Nanobody design against ribonuclease Sa

The target was the bacterial guanyl-specific ribonuclease Sa: MSLSSLPVEAQTAQRLIHAGGPFPYSKDGIVFGNRERLLPRHPRGYYREYTVQTPGSRDRGARRIVCGGQQATAPEACYYTDDHYASFRLIAQ

The starting binder was a nanobody (VHH): QVQLQESGGGLVQPGGSLRLSCAASGSIISNYETGWYRQPPGKQREWVATIETDGGTYYADSVKGRFAISRDNAKNTVYLQMNDLKPEDTAVYYCNAYVGGEFSWGQGTQVTVSS

Here is the predicted structure of the unmutated complex.
């Protein structure tokens, strides 16, 4: 799905990922292990996750972006979830 | 490695209540993002609720206002209080713990909402 078709909060999170932050949550940018293999297989450390803010909520909510690549600010691919990692959609650039 | 065991499932009439328990061993549950997921018959597993390490909670729209997730650190256990149950809540319920990009799952407990 295209980035522009996602909620504006996902577009904001993508911009922050490329900028290297600052991120609103302390867990943003941590390694995502992909042990369920819902994303293409890569060595540990390839994927990182980021919170996508839920409008009107102070908590993190269930929305995330997971990006993979050699450099965190230049990811090779990013995936969106709105169901707390239960499913992912590729973000088209 | 944290190990998780669900309990509290069963058969209940529509409008009824159940409380699910997720007992953790091998690690302290409050170090994890802990949640509940469910797999309805013939469908993919779907997210239900999460409690953060700091205690924040959030819910899928389909259960908001009816379900409540909580944690008792002294018992190393996470709960899902399910009220006003409906036939569409019928599923195998799994608890799950997440930290550092890794998930640990329980074996699941069956909840059936039927007359």
């Amino acid at each position: 799905m295209s980035l522009s078709s996602l909620p504006v909060e996902a577009q904001t999170a993508q911009r922050l990922i490329h900028a290297g932050g600052p991120f609103p949550y302390s867990k943003d940018g941590i390694v995502f292990g992909n042990r369920e293999r819902l994303l293409p297989r890569h060595p540990r450390g390839y994927y990182r996750e980021y919170t996508v803010q839920t409008p009107g909520s102070r908590d993190r909510g269930a929305r995330r972006i997971v990006c993979g690549g050699q450099q965190a600010t230049a990811p090779e691919a990013c995936y969106y979830t709105d169901d707390h990692y239960a499913s992912f959609r590729l973000i088209a650039q | 490695q944290v190990q998780l065991q669900e309990s509290g499932g069963g058969l209940v009439q529509p409008g009824g209540s159940l409380r699910l328990s997720c007992a953790a061993s091998g690690s302290i549950i409050s170090n994890y993002e802990t949640g509940w997921y469910r797999q309805p018959p013939g469908k993919q597993r779907e997210w239900v609720a999460t409690i953060e390490t700091d205690g924040g909670t959030y819910y899928a729209d389909s259960v908001k206002g009816r379900f409540a997730i909580s944690r008792d650190n002294a018992k190393n256990t996470v709960y899902l209080q399910m009220n006003d149950l409906k036939p569409e809540d019928t599923a195998v319920y799994y608890c799950n713990a997440y930290v550092g990009g890794e998930f640990s799952w329980g074996q699941g407990t069956q909840v059936t909402v039927s007359s």

Residues are numbered sequentially along each chain, not by an antibody scheme. The site on the target was mostly loops, covering K27, I30 to G33, R35, E36, R44, S57, D59 to A62 and D82 to A86, with E49 and R64 on strands. All structures and binding effects here were computed, and none was measured.

At the start, the binder's E33 (CDR1) and E52 (CDR2) formed salt bridges with the target's K27, R60 and R64. The binder's Y37, W47 and T50 gathered around target H84, while CDR3 reached target R35, E49 and Y85. Each step made swaps in the parent, the best binder up to that point, and was compared with it.

Step 1 swapped E to D at position 102 and F to E at position 103, both in CDR3. Predicted affinity was much lower, and the complex could not be modelled reliably. In the parent, E102 paired with target R35 and F103 rested against target Y85. Replacing that ring with a carboxylate near the target's acidic E36 may have been costly, though the swaps were not separated.

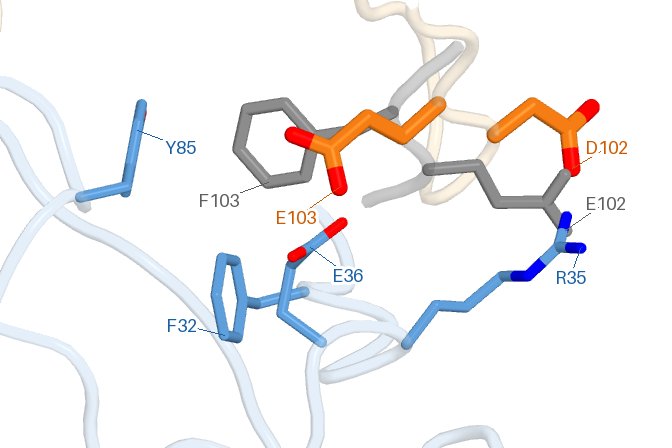
E to D at 102 and F to E at 103, overlaid on the parent's pose near target R35, E36 and Y85, with old side chains gray, new ones orange and target residues blue. These views use one predicted model apiece and draw its polar contacts as dashes; some don't hold up in repeat predictions, and the text doesn't count them.

Step 2 changed T to P at position 53 in CDR2 and G to L at position 101 in CDR3. The calculation strongly disfavored the pair and gave no dependable pose. T53 had hydrogen-bonded to target K27, which a proline side chain cannot do. G101 had only grazed the target from V31 to N34, where leucine may have lacked room.

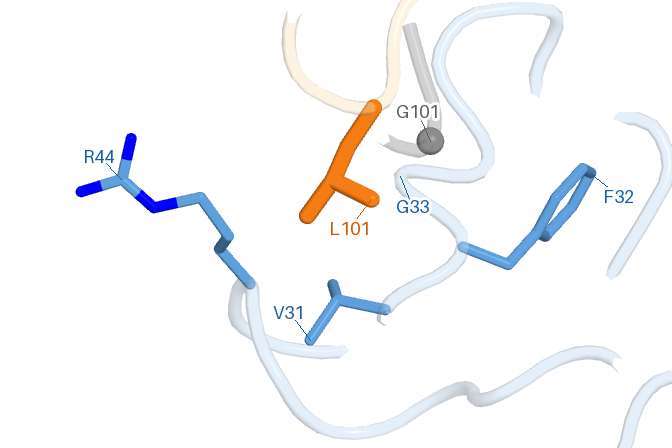
G to L at 101, overlaid on the parent's pose beside target V31, F32 and G33.

Step 3 combined E to D at position 102 with F to D at position 103. This was predicted to diminish binding sharply, and the binder's placement was uncertain. As in step 1, an acid replaced the ring lying against target Y85, while the side chain paired with target R35 was shortened.

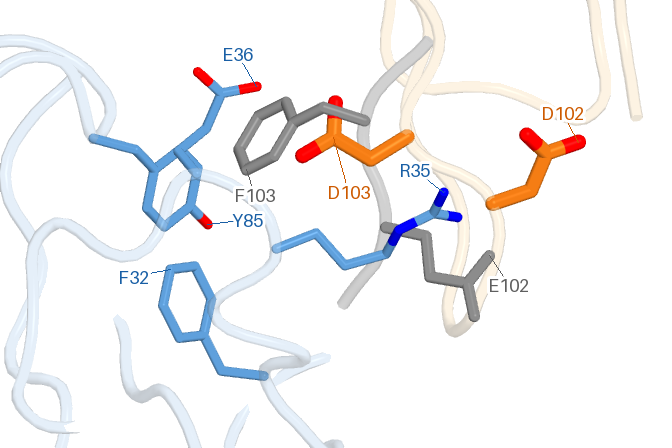
E to D at 102 and F to D at 103, overlaid on the parent's pose near target R35, E36 and Y85.

Step 4 made two CDR2 swaps, T to Q at position 53 and Y to W at position 58. They were expected to reduce affinity greatly, and no credible pose emerged. Y58 had lain against target D59, G61, A62 and H84, hydrogen-bonding to R64 and the G61 backbone. Tryptophan is bulkier and lacks the hydroxyl, while glutamine may have altered the bond from position 53 to target K27.

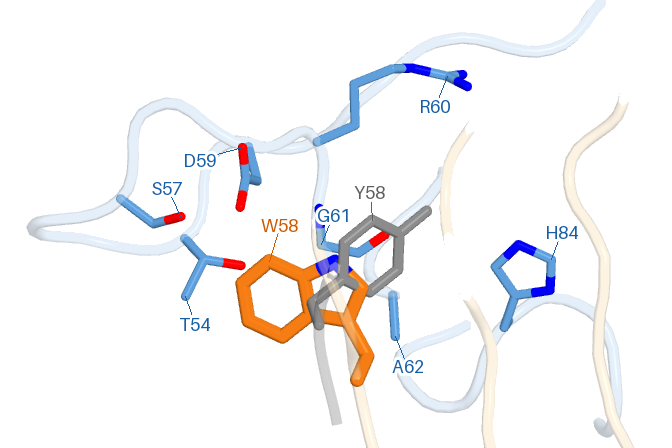
Y to W at 58, with target D59, G61, A62 and H84.

In step 5, Y to I at position 58 came with G to A at position 101. Computed affinity fell steeply, leaving the binding geometry unresolved. Isoleucine offers neither the flat ring nor the hydroxyl that Y58 presented around target G61 and R64. Alanine adds just a methyl group, but also restricts backbone shapes open to glycine, so either swap could have been responsible.

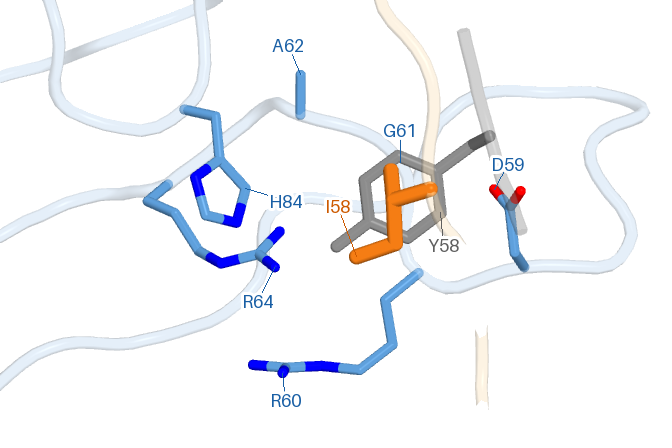
Y to I at 58, with target D59, G61, A62 and R64.

Step 6 tried T to S at position 53 and Y to L at position 58. The pair was heavily disfavored by the calculation, again without a trustworthy pose. Serine kept a hydroxyl that could in principle reach target K27. Leucine, unable to hydrogen-bond to target G61 or R64 through its side chain, seemed the likelier cause.

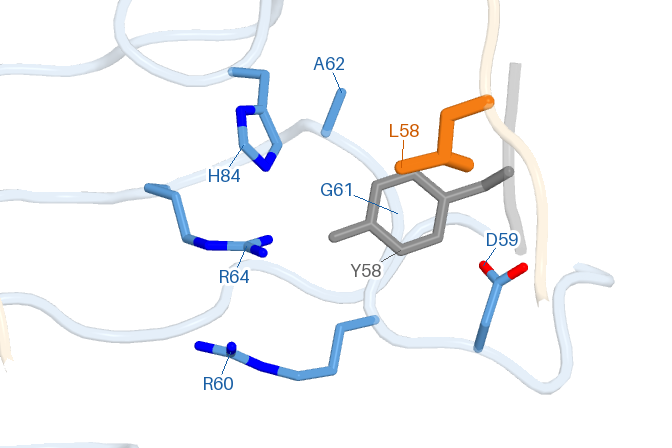
Y to L at 58, with target D59, G61, A62 and R64.

Step 7 swapped E to D at position 52 and T to E at position 53. Predicted affinity was much higher, and this variant became the parent. E53 formed a salt bridge with target K27 in place of threonine's hydrogen bond. The shorter D52 gave up the bridges to target K27, R60 and R64 and sat near the like-charged target D59. Elsewhere, the binder's F103 gained packing on target H84, its E33 lost K27, and its Y58 lost H84 and the bond to the G61 backbone. The new charge pair may have helped, but with so many losses the contacts did not explain the size of the gain.

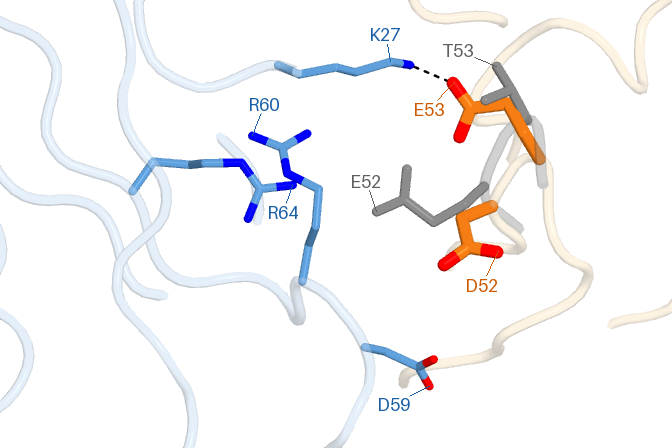
E to D at 52 and T to E at 53, with target K27, D59, R60 and R64.

Step 8 changed Y to H at position 58 and E to D at position 102. The pair was expected to enhance affinity and was carried forward. H58 lay against target G61 alone, where tyrosine had also covered D59 and A62. In this parent E102 had bridged to target R35 and R44; D102 kept the R44 bridge and still leaned on R35. Contacts were only lost, so they left the improvement unexplained. Still, D102 was evidently tolerable here, which pointed to position 103 as the trouble in steps 1 and 3.

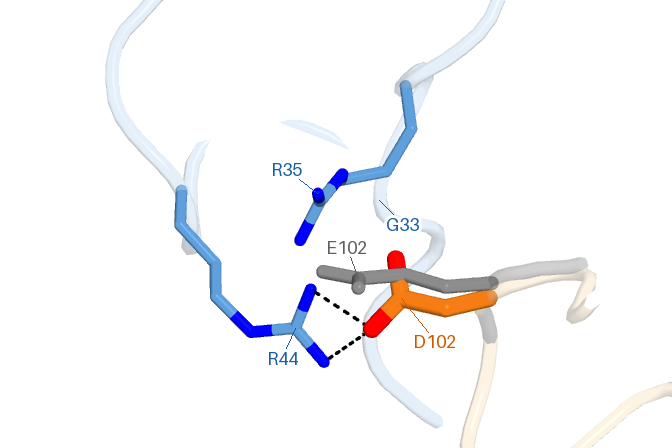
E to D at 102, with target G33, R35 and R44.

Step 9 introduced D to P at position 52 and G to N at position 101. Binding was predicted to weaken greatly. P52 packed against target D59, removing the clash of charges, and the binder's H58 gained a hydrogen bond and packing there. However, N101 rested on target V31 and F32 without glycine's backbone hydrogen bond to target G33. The binder's Y98 also left target F32, and its G100 and D102 lost their links to target R44. This suggested that a side chain at 101 had displaced CDR3, though proline may have contributed.

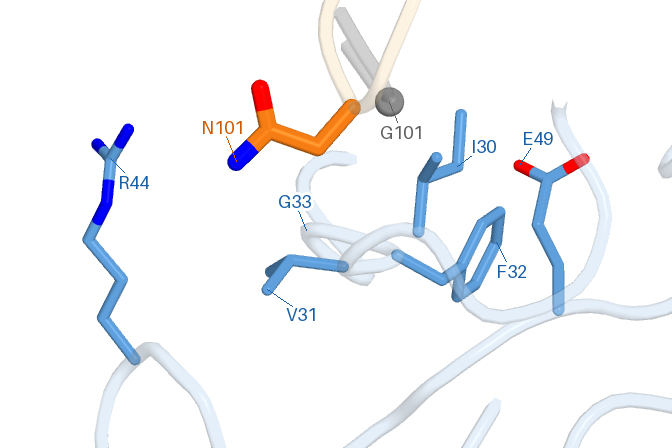
G to N at 101, with target V31, F32, G33 and R44.

Step 10 paired Y to F at position 98 with G to N at position 101, both in CDR3. Predicted affinity was far lower, with no well-defined complex. Y98 had packed against target F32, E49 and Y85 and hydrogen-bonded to E49. Phenylalanine kept the ring but not the hydroxyl for that bond. Its own cost was unclear, since N101 was already suspect.

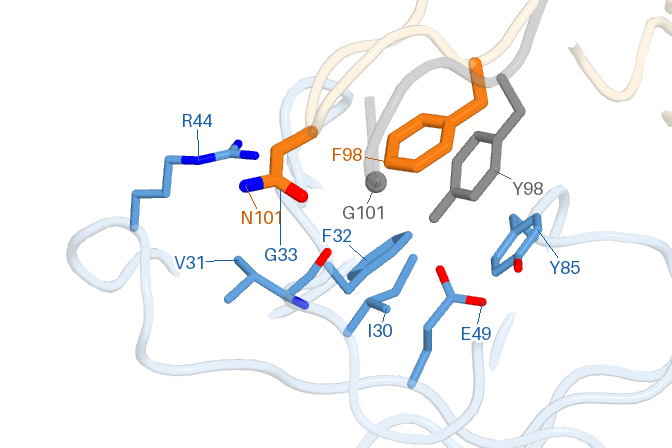
Y to F at 98 and G to N at 101, overlaid on the parent's pose near target F32, G33, E49 and Y85.

Step 11 swapped T to V at position 50 in CDR2 and Y to P at position 98. The calculation strongly disfavored this variant and could not place it with confidence. Valine is about the size of the threonine that touched target H84. Proline was the more drastic change, removing the ring and hydroxyl that engaged target F32, E49 and Y85 and constraining the backbone.

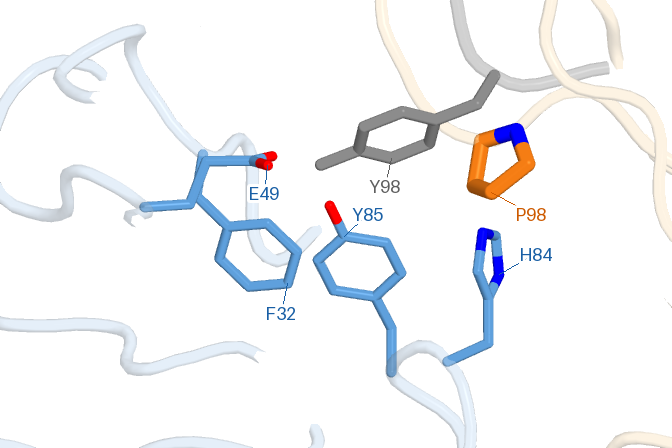
Y to P at 98, overlaid on the parent's pose near target F32, E49 and Y85.

In step 12, E to L at position 33 accompanied G to S at position 101. The swaps were predicted to diminish binding severely, and the pose was unreliable. The binder's E33 had bridged to target R60 and R64 and hydrogen-bonded to target H84, none of which leucine can do. Serine may also have disturbed the backbone bond from position 101 to target G33.

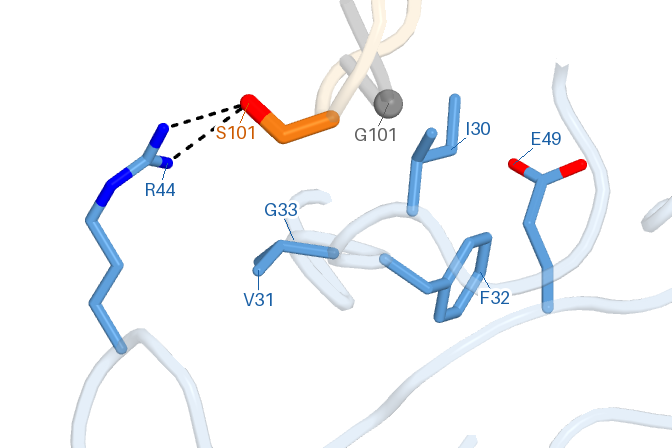
G to S at 101, with target V31, F32 and G33.

Step 13 changed E to A at position 53 and D to E at position 102. Predicted affinity was lower. A53 made no lasting contact with the target, so the salt bridge to K27 disappeared. E102 regained a bridge to target R35 while keeping R44, but this apparently did not compensate for leaving the lysine without its acidic partner.

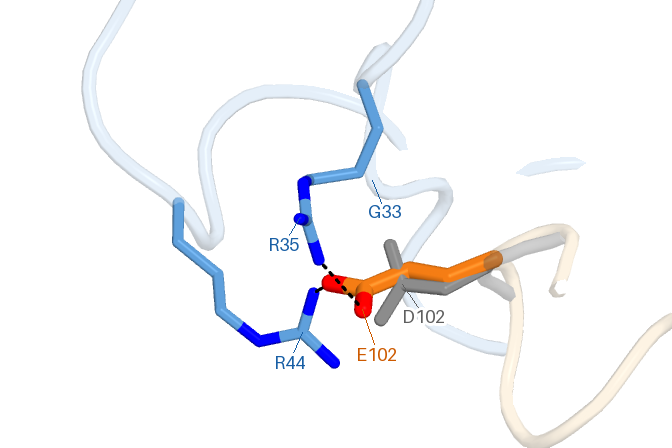
D to E at 102, with target G33, R35 and R44.

Step 14 tried E to S at position 53 and H to Y at position 58. This combination was expected to reduce affinity. S53 held target K27 by a hydrogen bond instead of a salt bridge. Y58 added packing on target D59 to that on G61, while the binder's Y98 lost target F32. The result again fitted a preference for an acid near K27, although the tyrosine could have shared the blame.

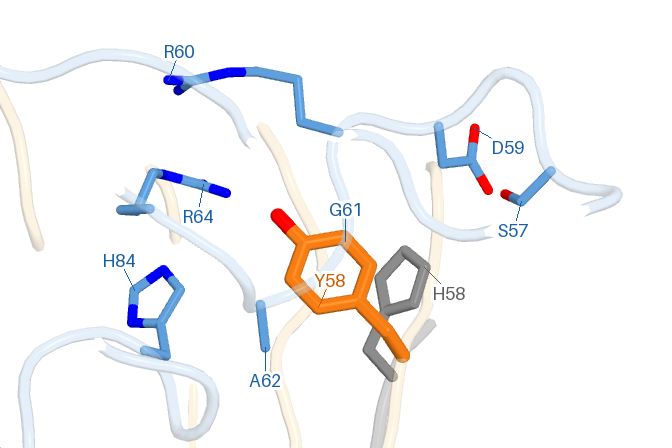
H to Y at 58, with target D59, G61, A62 and R64.

Step 15 swapped Y to N at position 98 and D to N at position 102. Computed affinity dropped sharply, and no convincing pose was found. N98 lacked the ring that had packed on target F32 and Y85, and was probably too short to reach E49. N102 kept aspartate's shape but not the charge that paired with target R44.

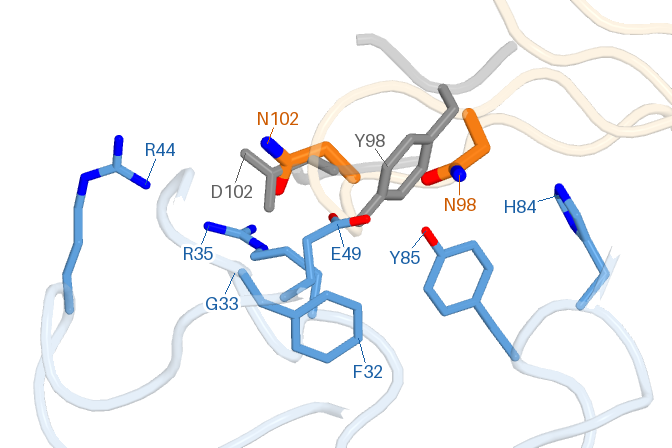
Y to N at 98 and D to N at 102, with target F32, R44, E49 and Y85.

Step 16 changed E to T at position 53 and G to D at position 100 in CDR3. The variant was favored by the calculation and became the parent. T53 had no persistent target contact, but D100 took over the salt bridge to target K27, replacing glycine's backbone hydrogen bond to target R44. The binder's D52 and H58 also settled against target D59, with H58 hydrogen-bonding to it. Unlike steps 13 and 14, this one removed E53 while supplying another acid for K27, which plausibly made the difference.

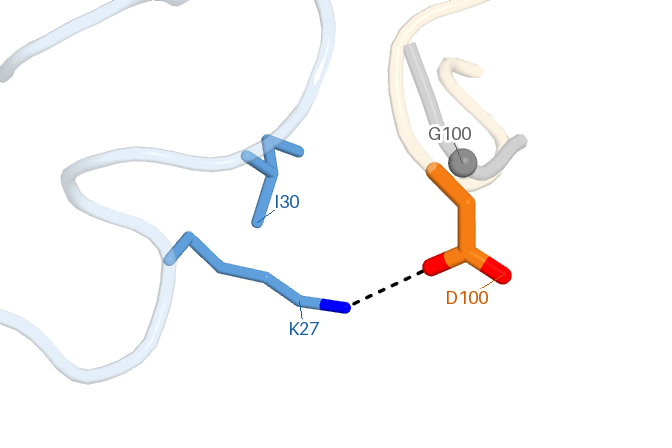
G to D at 100, with target K27 and I30.

Step 17 combined D to E at position 52 with H to Y at position 58. Predicted affinity was much lower. E52 packed on target R60 without recovering its original salt bridges. Y58 spread over target D59, G61, A62 and H84 and hydrogen-bonded to R64, but lacked histidine's bond to D59. Although the binder's D54 was no longer close to the like-charged D59, its D100 lost target K27 and its Y98 lost target F32. The larger CDR2 residues may have shifted the binder at the expense of CDR3.

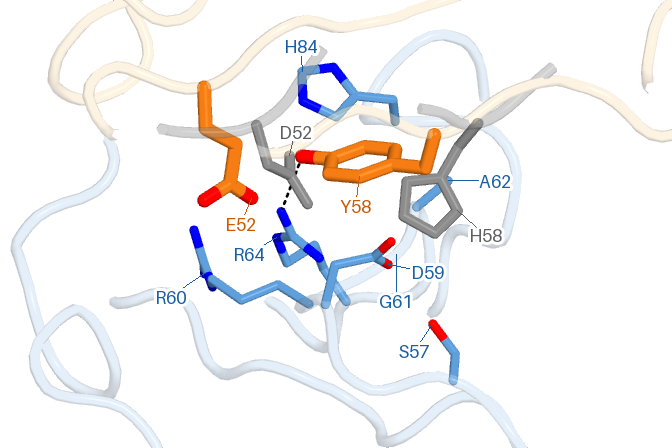
D to E at 52 and H to Y at 58, with target D59, R60, G61 and R64.

Step 18 swapped D to M at position 100 and G to T at position 101. These were expected to reduce affinity greatly, and the modelled pose could not be trusted. Uncharged methionine could not keep the salt bridge to target K27, and branched threonine may have hindered the backbone approach to target G33.

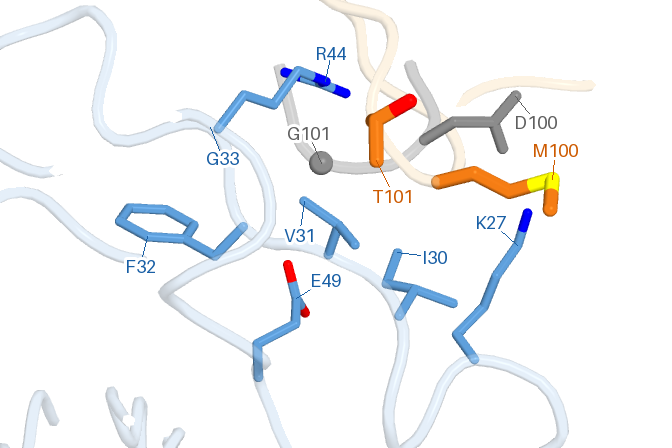
D to M at 100 and G to T at 101, overlaid on the parent's pose near target K27, V31 and G33.

The best design overall came from step 16: QVQLQESGGGLVQPGGSLRLSCAASGSIISNYETGWYRQPPGKQREWVATIDTDGGTHYADSVKGRFAISRDNAKNTVYLQMNDLKPEDTAVYYCNAYVDGDFSWGQGTQVTVSS

It carried E to D at position 52, Y to H at position 58, G to D at position 100 and E to D at position 102, with position 53 back at threonine. Its predicted affinity was far higher than at the start, and its interface was modelled with confidence.

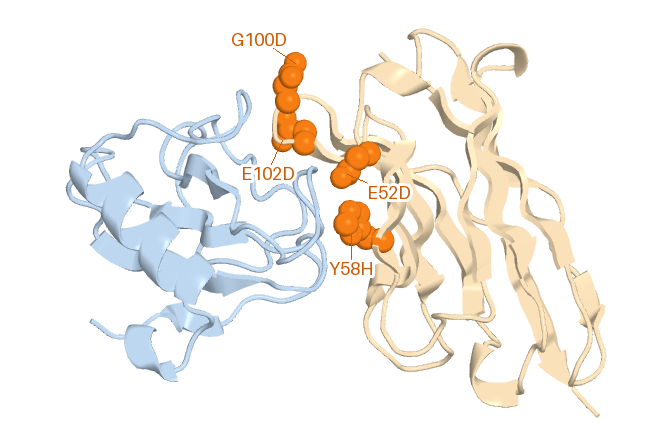
The whole final complex, with the target pale blue, the binder pale orange and side chains that differ from the start as orange spheres.

Taken together, the predictions favor acids facing this target's basic residues: binder E33 for R60 and R64, D102 for R44, and a partner for K27, supplied by E53 or, in the best design, D100. They favor aromatic rings in CDR3, with binder Y98 against target F32 and Y85 and bonded to E49, and F103 against target E36, H84 and Y85. Near target D59, they lean toward the compact, polar pair of binder D52 and H58, even though D52 and D54 remained close to a like charge. The binder's Y37, W47 and T50 around target H84, and W105 at target E36, completed the interface, but of these only T50 was ever varied.

The predictions argue against acids at 103, removing the tyrosine at 98 or the charge at 33, aliphatic residues or tryptophan at 58, and leaving target K27 without an acid. Glycine appears best at 101, where the backbone bonded to target G33 and every replacement tried came with a large predicted loss. Since all swaps were made in pairs, these preferences for individual positions remain inferences.